# Mutating a minibinder against a DUF3888 protein

The starting design is a 65-residue minibinder that lays two helices against its target, a DUF3888 domain-containing protein from Bacillales. The second helix makes most of the contacts, largely with loops, while the first touches the edge of the site.

Target: MKKLFILFGLLLLVGCNNKEKEEDTFKFRDEIQAIIAIDQGPEPTDPQEIKNADEINIFVDAMQNADRYQGPVSDVGSRYKLEVTYKNDATETIDLWLFSSITGRFEVDDVKYSLNEKAIPKLINFLGK

Starting binder: MSAEELREVMEEVEEILKILLEIKKRVKRSNLSSGSKAELIYSVEAPMEALEVFLKRGKWALASQ

Backbone model:
Amino acid sequence: MKKLFILFGLLLLVGCNNKEKEEDTFKFRDEIQAIIAIDQGPEPTDPQEIKNADEINIFVDAMQNADRYQGPVSDVGSRYKLEVTYKNDATETIDLWLFSSITGRFEVDDVKYSLNEKAIPKLINFLGK
Amino acid sequence: MSAEELREVMEEVEEILKILLEIKKRVKRSNLSSGSKAELIYSVEAPMEALEVFLKRGKWALASQ
Repeated sequence: MKKLFILFGLLLLVGCNNKEKEEDTFKFRDEIQAIIAIDQGPEPTDPQEIKNADEINIFVDAMQNADRYQGPVSDVGSRYKLEVTYKNDATETIDLWLFSSITGRFEVDDVKYSLNEKAIPKLINFLGK
Repeated sequence: MSAEELREVMEEVEEILKILLEIKKRVKRSNLSSGSKAELIYSVEAPMEALEVFLKRGKWALASQ
């Protein structure tokens, strides 16, 4: 009983005030085979399968140049769910928020990242078109 | 509040977002410590997202007219 409570409390502390050195930037696990972007908006488009290397690089550049974010967020659901398939067939799910040309973020495994303002328009132009 | 007043308020909110973006850029360019920058950037990015939600809900309200 007490050990479970202590473990639960430690997990909360790690999430909020963790001084452990975690990567300040996101890195994809491996070389990407494909990304499937699933529109979760009110009038969703069909899923987009992204296999072209230049198109995949739009996401790689945007996400690997984002900054770790540890502040509060809204309760709004993500605009896109990204299903990443790596060349070794491993998969990863990313939740993506694109609020405007200047405000966007993504989350991976409950870790939040803030997109920079140069990357957001490229993602919007590719996905929202 | 009328739909016209809501549109005016939403335009003001968009201008606030531009100011907040500029504040964020100034913090990033400053010579403060990494820890201080991170705390100040969180203080700017959180209200930016809240205002974006306001704009999203405002657009929805206008579309429901």

All structures and binding outcomes here are predictions, with no experimental measurement behind them.

## L21Q and E45D

Binder L21 rests against target I102 and E117, while binder E45 touches target Y69 and hydrogen-bonds to S114. What would you expect from L21Q with E45D?

Expect weaker binding, with no reliable pose. A more polar side chain beside I102 or a shorter reach toward S114 could be responsible.

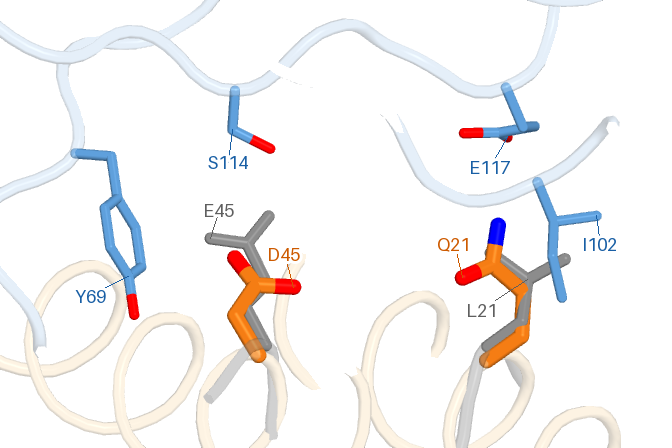
L21Q and E45D overlaid on the earlier pose near target Y69, I102, S114 and E117, with old side chains gray, new ones orange and target residues blue. Each close-up shows one of several predicted models, with close polar atoms joined by dashes; the text counts only contacts that most of the models share.

## E49R

Binder E49 contacts target V73 and F99, hydrogen-bonds to the side chain and backbone of S74, and forms a salt bridge with R105. Is E49R predicted to bind worse than the starting design?

Yes, and its placement becomes uncertain. Arginine probably repels R105 and cannot accept the hydrogen bonds that glutamate does.

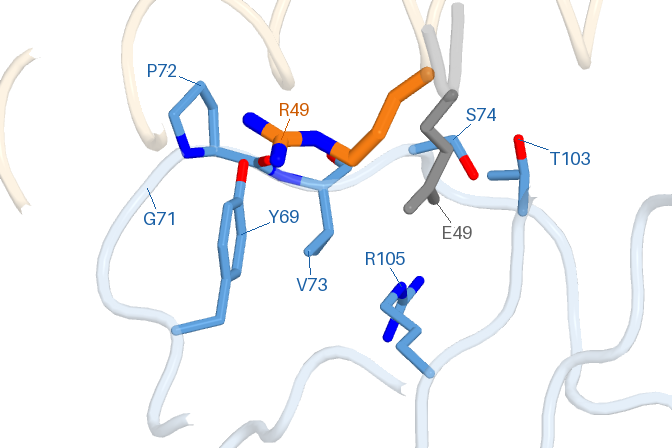
E49R overlaid on the earlier pose near target S74 and R105.

## L17V and E49M

Binder L17 grazes target I102, and binder E49 links target S74 and R105. How do L17V and E49M change predicted binding?

They erode it, leaving no dependable pose. Methionine's lack of charge is the likelier cause, though L17V may contribute.

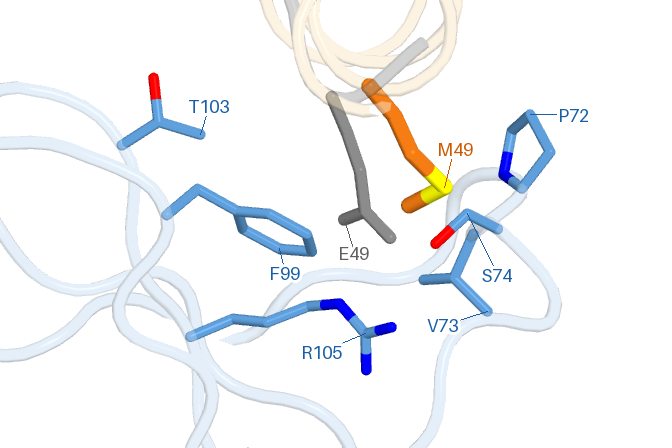
E49M overlaid on the earlier pose near target S74, F99 and R105.

## L17F, Y42W and E49Q

Binder Y42 lies along target Y69, Q70 and G71, L17 skims target I102, and E49 pairs with target R105. If we make L17F, Y42W and E49Q, do we lose predicted affinity?

Yes, it falls, and the binder has no clear position. Glutamine keeps glutamate's shape but cannot form the salt bridge. Either enlarged side chain might also interfere.

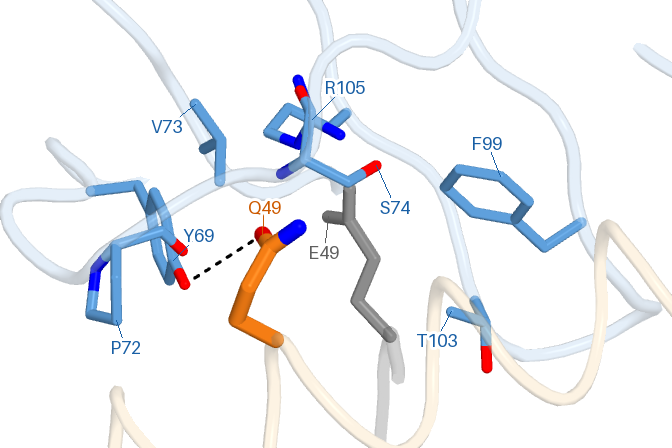
E49Q near target S74 and R105.

## K28I, E45G and E49K

Binder K28 lightly touches target D67, while the binder's E45 and E49 bond to target S114 and R105, respectively. Would K28I, E45G and E49K improve the predicted hit?

No, they are a setback, with no trustworthy pose. Lysine beside R105 is suspect, but glycine also strips a side chain and may loosen the helix.

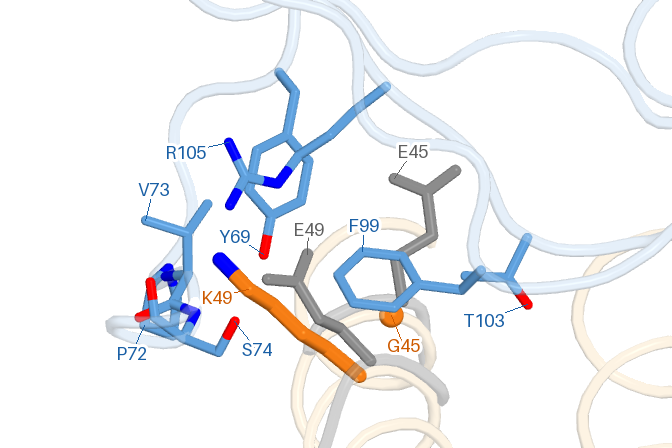
E49K and E45G overlaid on the earlier pose near target Y69, S74 and R105.

## E45K

Binder E45 sits against target Y69 and bonds to S114. What would you expect from E45K alone?

Expect weaker binding and an unsettled pose. Lysine cannot accept a hydrogen bond, so this position probably needs glutamate's acceptor oxygens or its charge.

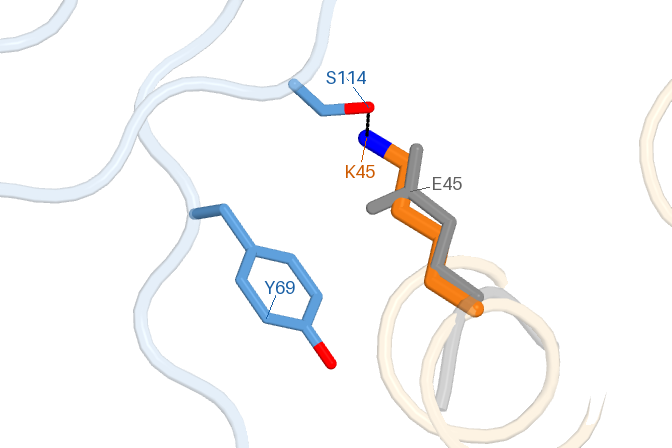
E45K near target Y69 and S114.

## E52M and V53D

Binder E52 contacts target F99 and hydrogen-bonds to S100 and T103, while binder V53 meets target V76. Is the E52M, V53D mutant predicted to be worse?

Yes, and no convincing complex emerges. Methionine gives up the hydrogen bonds while keeping the bulk, and aspartate puts a charge against a nonpolar valine. Either could hurt.

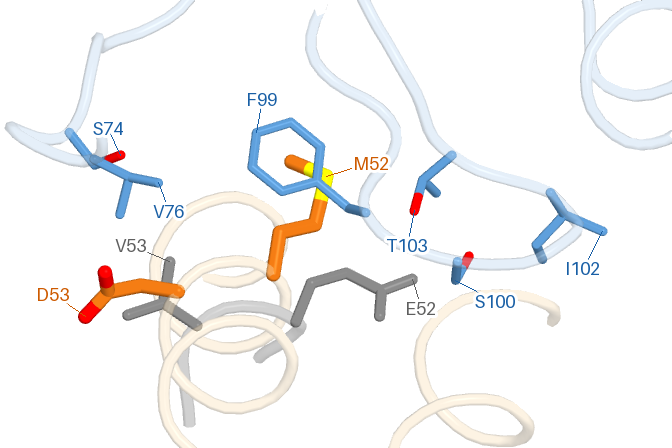
E52M and V53D near target V76, F99, S100 and T103.

## E52S and V53A

Again, binder E52 bonds to target S100 and T103, and binder V53 touches target V76. What do E52S and V53A do to predicted binding?

They boost it, and this becomes the best design so far. S52 keeps contact with target F99 and the bond to T103, and A53 still meets V76.

The pose shifts: binder K18 reaches target I102, and binder K56 bonds to the target's G77 backbone. Binder Y42 trades target Y69 and Q70 for P72, while binder K25 stops packing against target E117. The smaller side chains may let the helix settle differently, though neither can be credited alone.

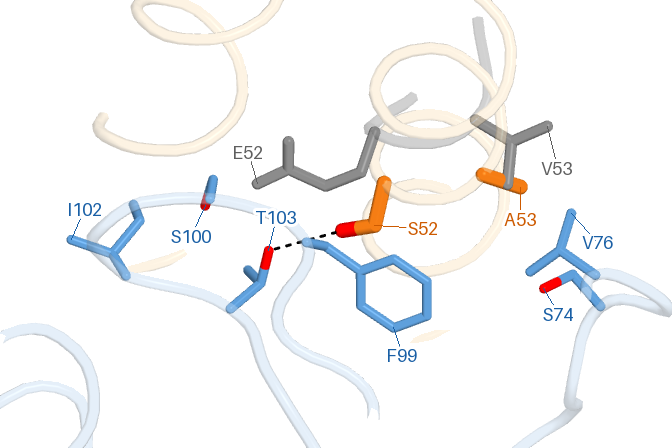
E52S and V53A near target V76, F99 and T103.

## E49L

In the shifted pose, binder E49 still holds target S74 and R105 and touches V73. Does E49L cost us predicted affinity?

Yes, it falls sharply, and no reliable pose remains. Leucine might suit V73, but it likely leaves both polar partners unsatisfied.

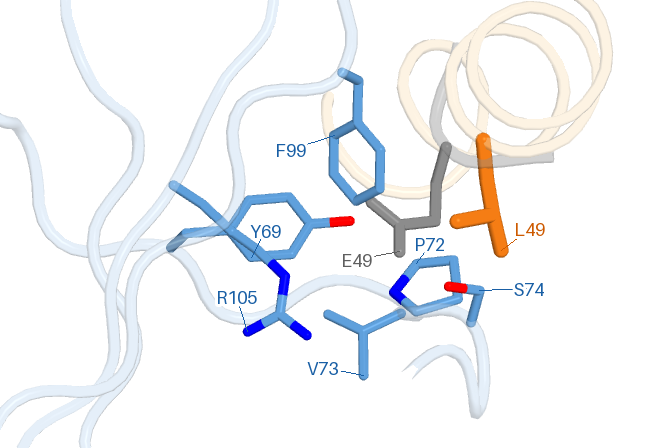
E49L near target V73, S74 and R105.

## S52G

Binder S52 touches target F99 and bonds to T103. Would swapping the best design so far for the S52G mutant improve the prediction?

Yes, greatly, and G52 is carried forward. Glycine only brushes F99, but new contacts appear: binder K24 bonds to target S114, binder I41 meets target Q70, and binder E45 bonds to that residue's backbone. Removing the side chain may allow a closer fit worth more than the lost bond.

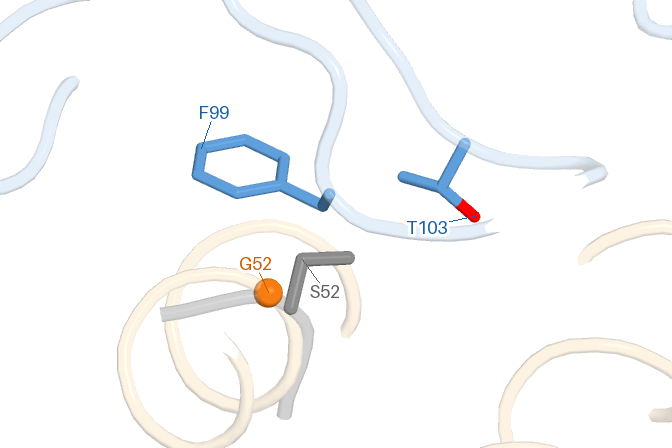
S52G near target F99 and T103.

## E45M, E49I and K59D

Binder E45 now bonds to the target backbone at Q70 and G71, E49 holds target S74 and R105, and K59 grazes target P42, L98 and F99. What would you expect from E45M, E49I and K59D?

Expect much weaker binding, without a credible pose. Losing two hydrogen-bonding glutamates probably dominates, obscuring whatever K59D does.

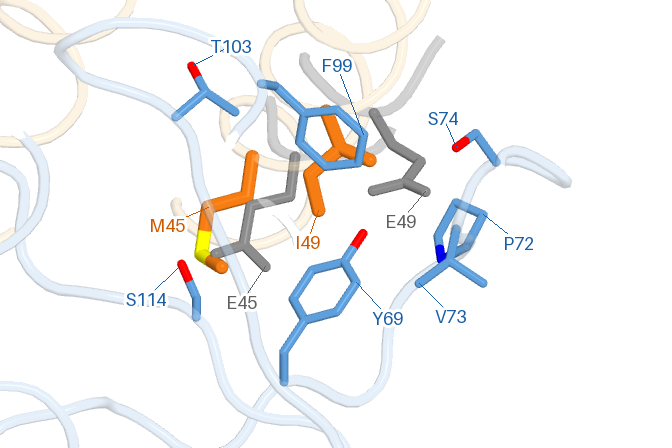
E49I and E45M near target Y69, V73 and S74.

## E49D

Besides bonding to target S74 and R105, binder E49 packs against V73, S74 and F99. Is E49D predicted to be worse than the best design so far?

Yes, it is worse. Aspartate retains the hydrogen bonds and salt bridge, but of those three packing partners it keeps only V73. Binder E45 also stops packing against target Q70, and binder R57 loses a salt bridge to target D75. The charge seems to preserve docking, while the shorter reach fits these surroundings less well.

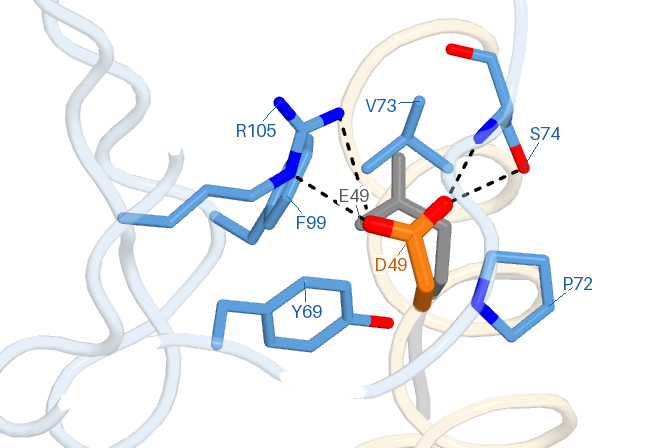
E49D near target V73, S74, F99 and R105.

## A38N

Binder A38 makes only glancing contact with target Q70. How does A38N change predicted binding?

It leaves binding about as is, so A38 stays. Asparagine is just as marginal a contact, suggesting that this position contributes little.

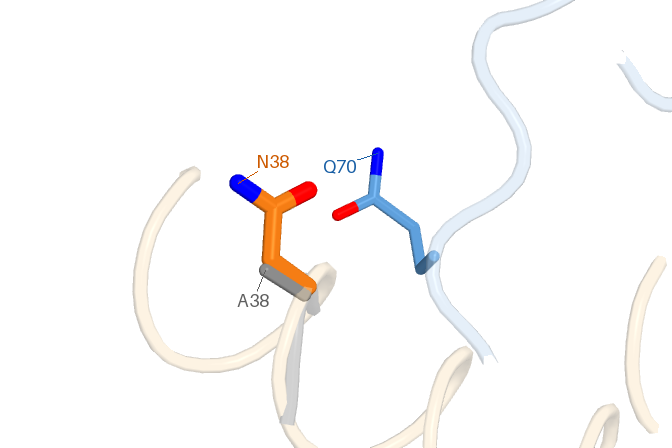
A38N near target Q70.

## Y42F and E49M

Binder Y42 rests on target G71 and P72, and binder E49 bridges target S74 and R105. If we make Y42F and E49M, do we lose predicted affinity?

Yes, a great deal, and the pose becomes unreliable. Phenylalanine preserves the ring, so the missing acid at 49 is the stronger suspect.

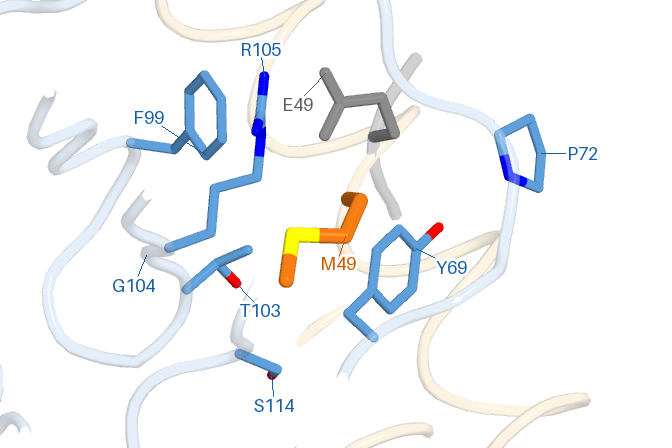
E49M near target F99, T103 and R105.

## Y42I, A46L and L55F

Binder Y42 and A46 both touch target P72, while binder L55 skims target F99 and S100. Would Y42I, A46L and L55F improve the predicted hit?

No, they are a major setback, with no well-defined placement. Leucine may crowd P72 and isoleucine lacks tyrosine's flat face, but the three effects cannot be separated.

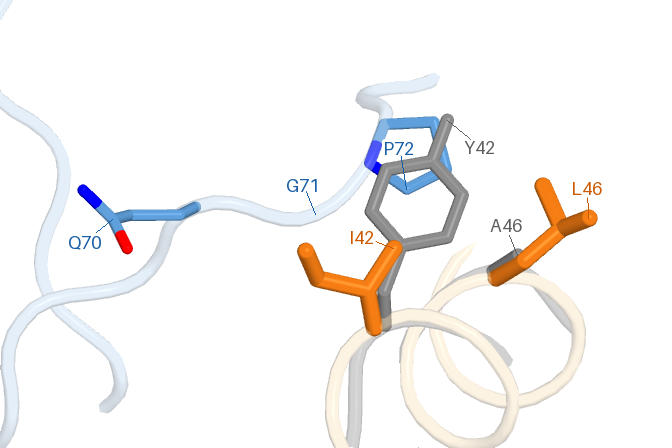
Y42I and A46L near target Q70, G71 and P72.

## K59E

Binder K59 has only faint contacts with target P42, L98 and F99. What would you expect from K59E?

Expect stronger binding, making this the best design so far. E59 forms a salt bridge with target R79, and binder K56 adds a bond to the target's S78 backbone. Reversing the charge probably turns an unfavorable neighbor into a partner.

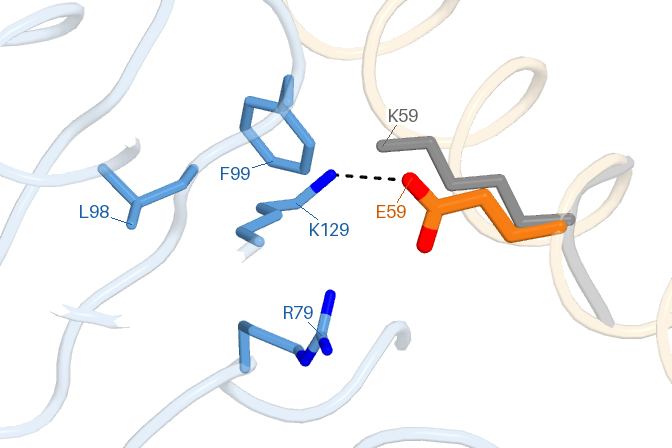
K59E near target R79, L98, F99 and K129.

## G52E

Binder G52 just brushes target F99. Is G52E, which restores the original residue, predicted to be worse?

Yes, although it adds contacts. E52 packs against F99, bonds to target T103 and pairs with R105, while binder E14 bonds to target S101. However, the K24, I41 and E45 contacts that arrived with glycine disappear. With E49 present, a second long side chain may prevent that closer fit.

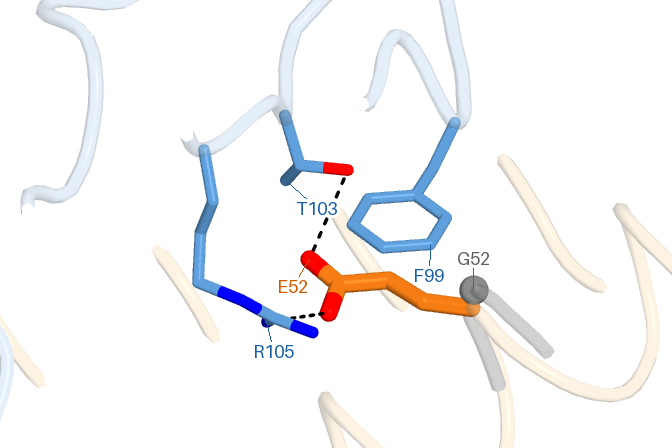
G52E near target F99, T103 and R105.

## E49D, G52E and K56A

Binder E49 holds target S74 and R105, G52 skims target F99, and K56 touches target V76 and bonds to the G77 and S78 backbone. How do E49D, G52E and K56A together change predicted binding?

They boost it, and all three are kept. D49 packs against target P72, V73 and S74 and retains its polar bonds. E52 meets F99, bonds to T103 and shares R105 with D49. A56 keeps only the V76 contact. Binder E14 bonds to target S101 and binder E59 touches target P42, while the contacts that came with glycine are lost.

E49D and G52E each lowered predicted binding alone. A short and a long acid may fit around R105 better than two long ones, but K56A is never tested separately and could matter too.

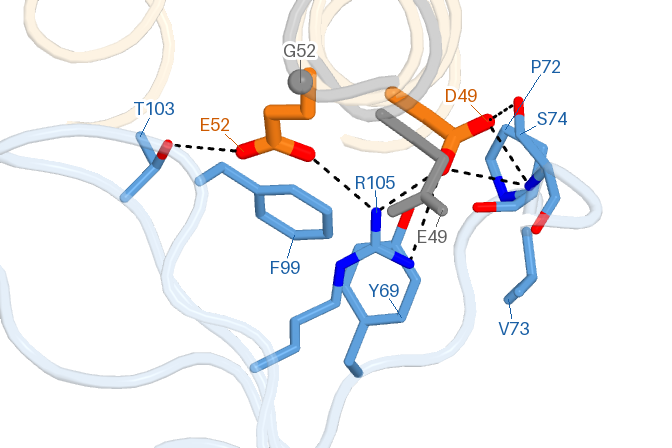
E49D and G52E near target S74, F99, T103 and R105.

## The final design

The last mutant is the best overall, predicted to bind far better than the start and with a confidently modelled interface. Its net mutations are E49D, V53A, K56A and K59E.

Final binder: MSAEELREVMEEVEEILKILLEIKKRVKRSNLSSGSKAELIYSVEAPMDALEAFLARGEWALASQ

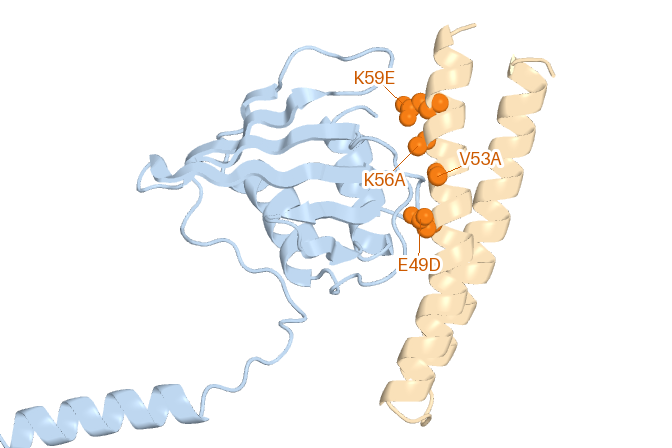
The whole final complex, with the target pale blue, the binder pale orange and side chains that differ from the start as orange spheres.

## What this target wants from a binder

Above all, the predictions favor an acid at binder position 49, bonded to target S74 and R105. Every mutant without one loses a reliable pose. Positions 49 and 52 are best chosen together: E49 does well with G52, while D49 does well with E52 when A56 is present.

The predictions also favor glutamate at binder 59, facing target R79, and at 45, beside target Y69. Binder Y42 and A46 cover target P72, and alanines suffice at 53 and 56, near target V76.

In the final model, binder W60 and A63 add packing around target P42. On the first helix, E14 bonds to target S101, K18 and L21 rest on target I102, and K25 and K28 pair with target E117 and D67.

The predictions argue against neutral or positive side chains at 49 and lysine at 45. Bulk at 46 and an acid at 53 also look risky, although both appear only alongside other mutations.